Scientist: The target is a conjugal transfer TraD family protein from Gammaproteobacteria, possibly a single domain of it: MSKQGDVLEGNDKSRKPRSEKTIKQKIASAQMRLNRLKTKEKSLSKSAETRLKIILGAEVAKAVGCKVEDVDKEFVLGILIHFKNLGADDKARFKLRGKRFLDELIGRQ

The starting binder is a nanobody: QLQLVESGGGLVQAGGSMRLSCAASRNTSDMVVGWHRQAPGKQRELVAKIFGRSTDYADSVKGRFTISRDNTKNTVYLQMNSLKVEDTAVYYCAAFDFGSEQNYWGQGTQVTVSS

How does it sit on the target?

Colleague: It lies against two helical stretches. Binder CDR3 residues Phe96 and Phe98 meet target Leu105, CDR2 residue Phe51 spans target Glu59 and Leu102, and CDR1 and framework side chains gather around target Ile106. Salt bridges join binder Lys49 to target Asp103 and binder Glu101 to target Lys62. Numbering is sequential along each chain, not by an antibody scheme. All structures and effects here are predicted, with no binding measurements behind them.

Scientist: Each trial alters the best design so far, the parent sequence. What does Asn103Ser do in the binder's CDR3?

Colleague: Asn103 hydrogen-bonds to the backbone of target Leu105 and rests against target Arg108. The substitution is predicted to destabilize the complex. The variant cannot be placed reliably, but serine may be too short to fill the site.

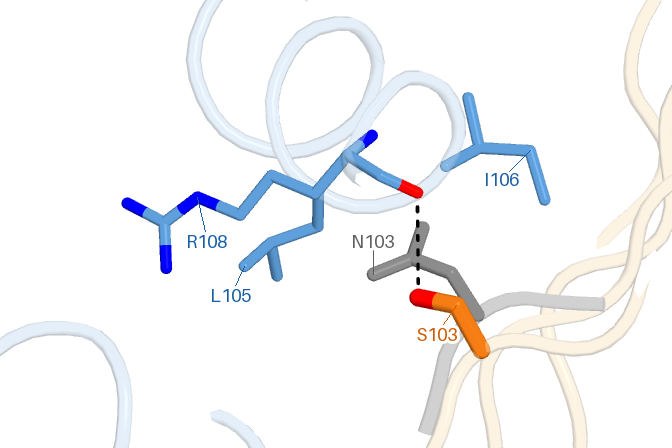
Asn103Ser is shown near target Leu105, Ile106 and Arg108, with the old side chain gray, the new one orange and target residues blue. The close-ups each come from a single predicted structure, whose polar contacts are dashed; the text counts only contacts that most of the models share.

Scientist: And Asn103Ile, replacing that same hydrogen-bonding side chain?

Colleague: Predicted stability is about unchanged, and the parent sequence stays. Isoleucine contacts target Ile106, whose backbone gains a hydrogen bond from binder His36. Meanwhile, binder Trp105 loses target Gly107 and Arg108, and binder Phe98 loses target Leu102. The gains and losses plausibly cancel.

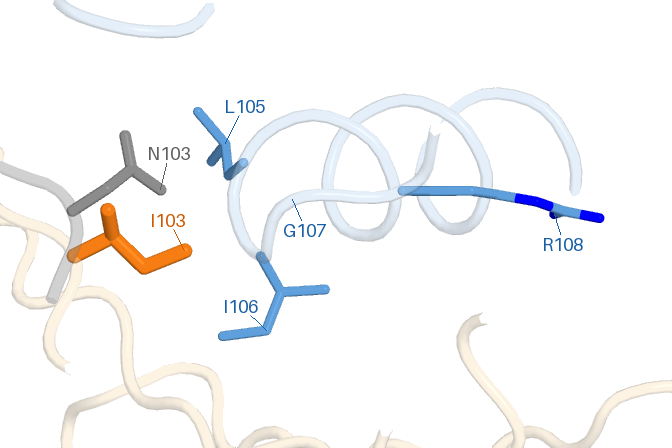
Asn103Ile is shown beside target Leu105 through Arg108.

Scientist: What about Asp30Gln in CDR1?

Colleague: Binder Asp30 lies against target Ile55. Glutamine is predicted to destabilize the complex greatly. No dependable arrangement emerges, so it is only a guess that the longer polar side chain fits poorly beside that hydrophobic residue.

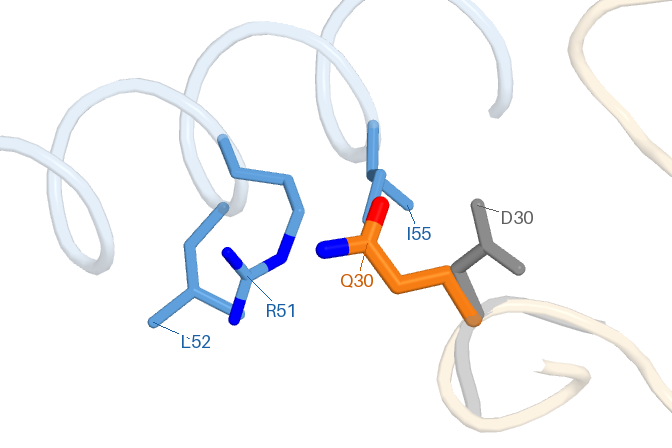
Asp30Gln is laid onto the parent's pose, near target Arg51, Leu52 and Ile55.

Scientist: How does Phe51Ile/Glu101Arg fare?

Colleague: Binder Phe51 touches target Glu59 and Leu102, while Glu101 pairs with target Lys62. Together the substitutions are predicted to destabilize the complex. The new contacts are uncertain, and the cause could be the lost aromatic ring, the positive charge facing lysine, or both.

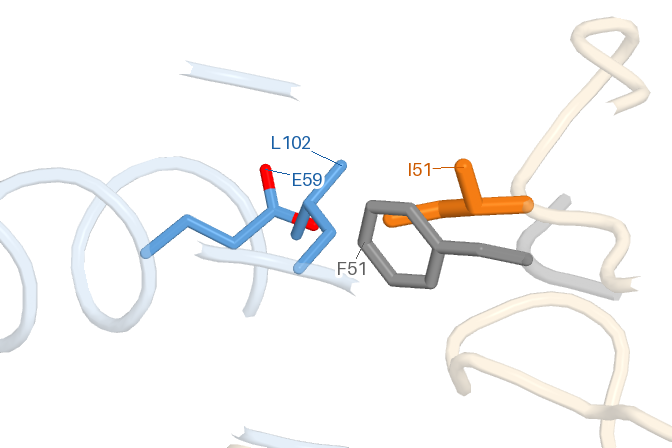
Phe51Ile is shown with target Glu59 and Leu102.

Scientist: Suppose the pair is Met31Asp/Phe51Ile?

Colleague: Binder Met31, in CDR1, has no consistent target contact, unlike Phe51 with its ring against target Glu59 and Leu102. The prediction is a destabilized complex with no clear geometry. Phe51Ile is common to this pair and the previous one, which casts suspicion on it without isolating it.

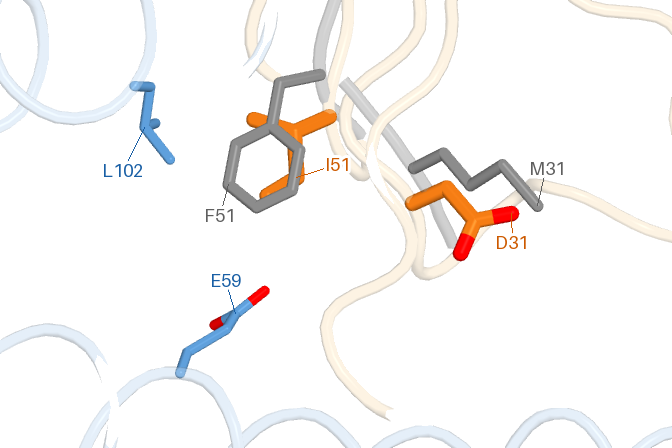
Met31Asp/Phe51Ile appears with target Glu59 and Leu102.

Scientist: And Met31Asp/Ser100Thr?

Colleague: Neither binder Met31 nor Ser100, in CDR3, touches the target consistently. This pair is predicted to destabilize the complex. The variant's placement is unresolved, and the contacts do not explain the result.

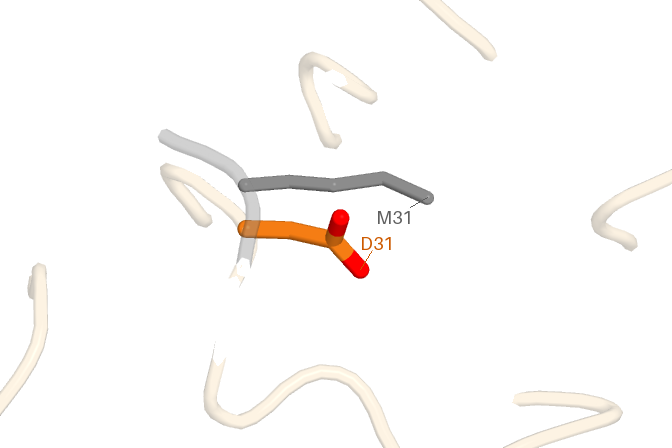
Met31Asp is shown with no target residue close enough to draw.

Scientist: What happens with Gly34Arg?

Colleague: Binder Gly34, in CDR1, just grazes target Ile106. A large destabilization is predicted, with no trustworthy placement of the binder. Glycine has no side chain, so a long, charged arginine probably finds no room against this hydrophobic patch.

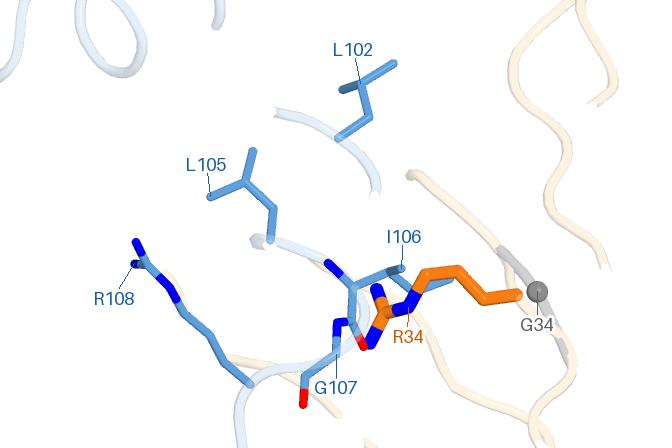
Gly34Arg is laid onto the parent's pose, near target Leu102, Leu105 and Ile106.

Scientist: What does Asp30Ser/Val32Leu do in the same loop?

Colleague: Binder Asp30 contacts target Ile55, and Val32 contacts target Ile106. The pair is predicted to stabilize the complex, and both substitutions enter the parent sequence. Ser30 stays against Ile55, while Leu32 keeps Ile106 and also reaches target Leu102. Leucine may cover the hydrophobic helix face more fully, and serine may help by removing a charge beside Ile55 without glutamine's length. Neither can be credited alone.

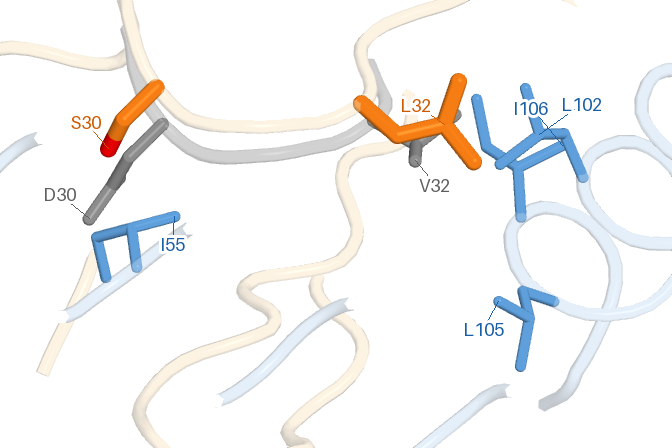
Asp30Ser/Val32Leu is shown with target Ile55, Leu102, Leu105 and Ile106.

Scientist: What about Glu101Arg by itself?

Colleague: Binder Glu101 forms the salt bridge with target Lys62. Reversing its charge is predicted to destabilize the complex severely. Where the arginine settles is unclear, but it cannot supply the negative charge that the lysine presumably favors.

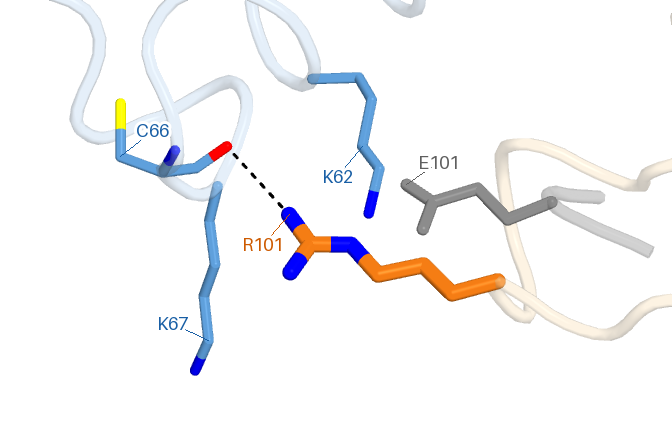
Glu101Arg is shown with target Lys62, Cys66 and Lys67.

Scientist: And Gly99Thr, nearby in CDR3?

Colleague: Binder Gly99 only brushes target Ile55 and Ala58. Threonine is predicted to stabilize the complex and is carried forward. It makes fuller contact with Ile55, probably filling space that glycine leaves empty, and it may also stiffen the loop.

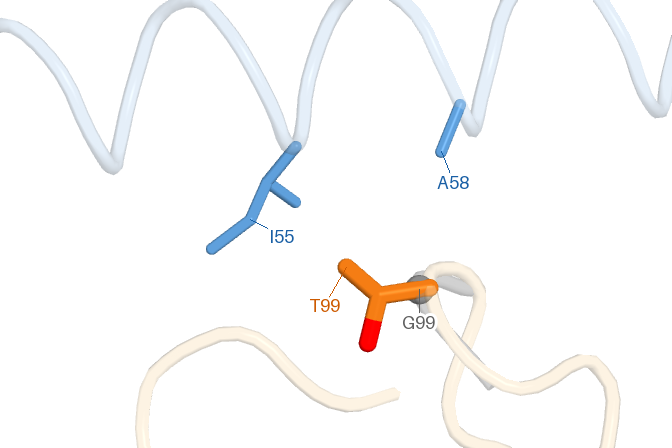
Gly99Thr appears beside target Ile55 and Ala58.

Scientist: How does Met31Asp/Glu101Arg do on this parent sequence?

Colleague: Binder Met31 still lacks a regular target partner, and Glu101 still pairs with target Lys62. The complex is predicted to be strongly destabilized, and its arrangement is uncertain. The charge reversal could account for that, given its effect alone, so little can be inferred about Met31Asp.

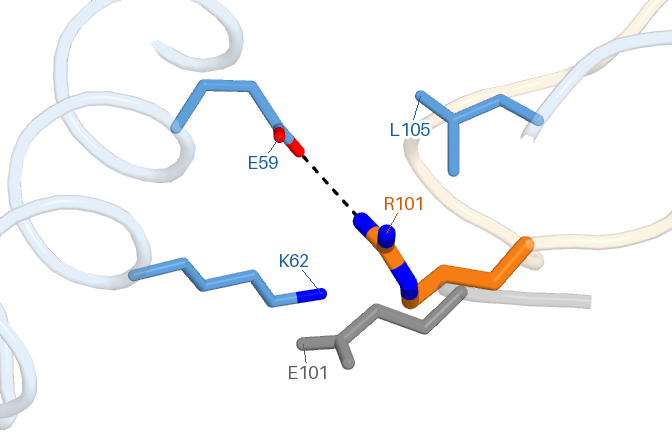
Glu101Arg is shown with target Glu59, Lys62 and Leu105.

Scientist: And Glu101Arg/Asn103Ser?

Colleague: These replace the binder's partner for target Lys62 and its link to target Leu105 and Arg108. The pair is predicted to destabilize the complex. Arg101 lies along Lys62 and hydrogen-bonds to the backbone of target Cys66, Ser103 hardly reaches Leu105 or Arg108, and binder Phe98 loses target Leu102. The new hydrogen bond apparently does not repay the lost salt bridge and other contacts.

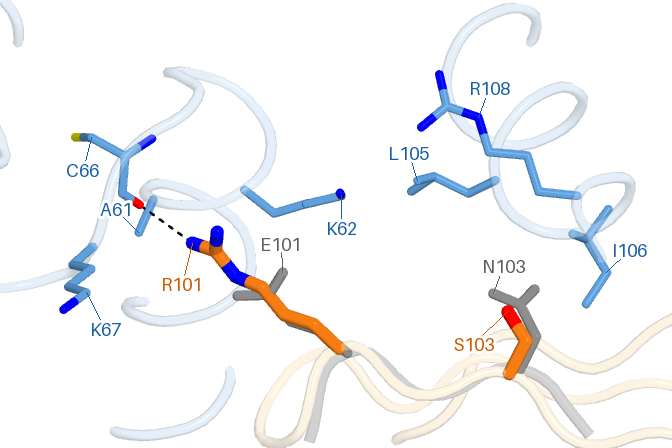
Glu101Arg/Asn103Ser is shown with target Lys62, Cys66, Leu105 and Arg108.

Scientist: What does Phe51Pro do in CDR2?

Colleague: The binder's ring there spans target Glu59 and Leu102. Proline is predicted to destabilize the complex sharply. It keeps only a faint contact with Leu102, and binder Phe98 loses that leucine. Reduced hydrophobic coverage is a likely cause, and proline may also distort the backbone.

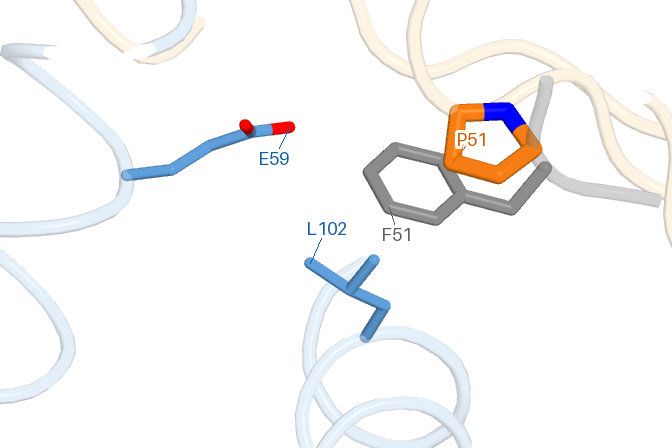
Phe51Pro appears with target Glu59 and Leu102.

Scientist: What about Glu101Met?

Colleague: This puts an uncharged side chain in place of the binder's salt bridge to target Lys62. A large destabilization is predicted. Methionine still touches Lys62, which suggests that contact alone is not enough. Taken with arginine, it points to the negative charge as what matters.

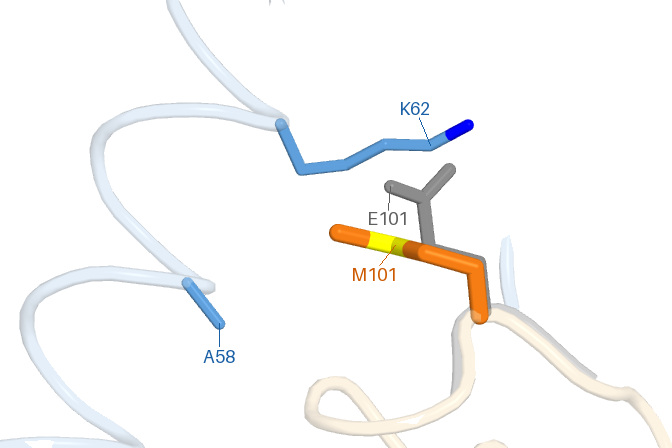
Glu101Met is shown beside target Ala58 and Lys62.

Scientist: And Thr99Leu?

Colleague: Binder Thr99 rests against target Ile55. The substitution is predicted to stabilize the complex, so leucine replaces threonine in the parent sequence. Leu99 keeps the Ile55 contact, although binder Phe98 loses target Leu102. No new partner explains the gain, but a larger, wholly nonpolar side chain may suit isoleucine better.

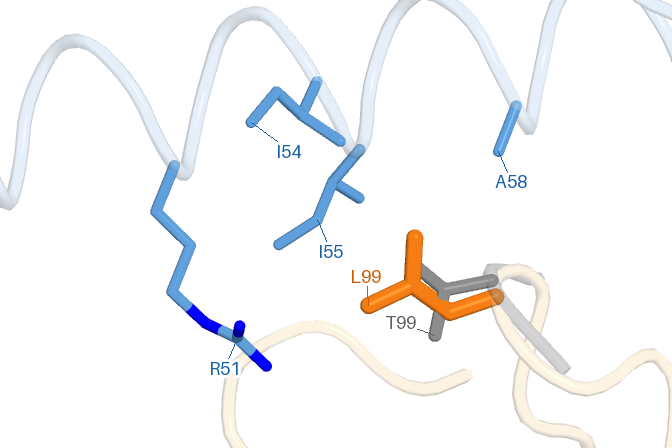
Thr99Leu is shown with target Arg51, Ile54, Ile55 and Ala58.

Scientist: How does Phe51Leu/Phe96Ser fare?

Colleague: Binder Phe51 touches target Glu59 and Leu102, and Phe96 now touches target Lys62 and Leu105. Replacing both is predicted to destabilize the complex greatly. Leu51 retains only Leu102, Ser96 scarcely meets Leu105, and binder Glu101 loses its salt bridge. Phe96 may help position Lys62 for that bridge, though the two substitutions cannot be separated here.

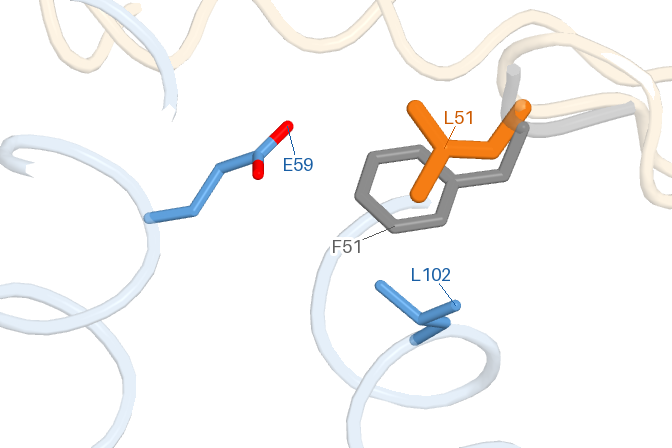
Phe51Leu is shown with target Glu59 and Leu102.

Scientist: Which design comes out best overall?

Colleague: It carries Asp30Ser/Val32Leu/Gly99Leu, with position 99 changed by way of threonine. Its complex is predicted to be far more stable than the starting one, with moderate confidence in the modelled interface. Its sequence is: QLQLVESGGGLVQAGGSMRLSCAASRNTSSMLVGWHRQAPGKQRELVAKIFGRSTDYADSVKGRFTISRDNTKNTVYLQMNSLKVEDTAVYYCAAFDFLSEQNYWGQGTQVTVSS

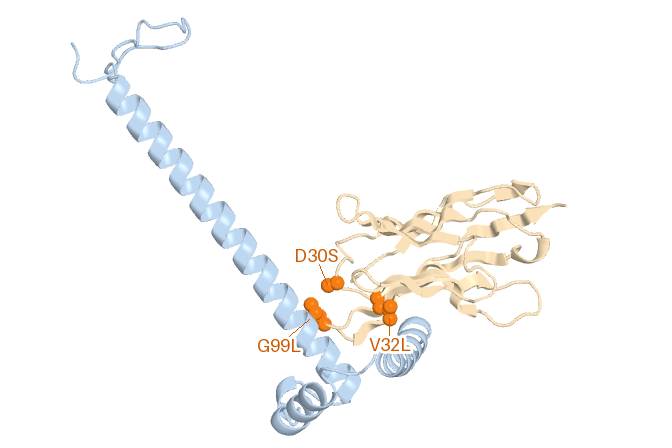
The whole final complex is shown with the target pale blue, the binder pale orange and the side chains that differ from the start as orange spheres.

Scientist: So what does this target want from a binder?

Colleague: The predictions favor hydrophobic coverage of target Ile55, Leu102, Leu105 and Ile106, together with a negative charge at binder position 101 facing target Lys62. At binder position 99, leucine is favored over threonine, and threonine over glycine. A small serine at 30 and leucine at 32 are favored as a pair. The binder's aromatic rings at 51 and 96 look worth keeping, though the evidence for 96 comes only from a double substitution. Position 103 accepts hydrogen-bonding asparagine or hydrophobic isoleucine. Binder His36, Leu46, Lys49, Asp56, Phe98 and Trp105 also line the modelled interface, but no trial tests them.

In the binder, the predictions argue against arginine or methionine at 101, arginine at 34, glutamine at 30, proline at 51 and serine at 103.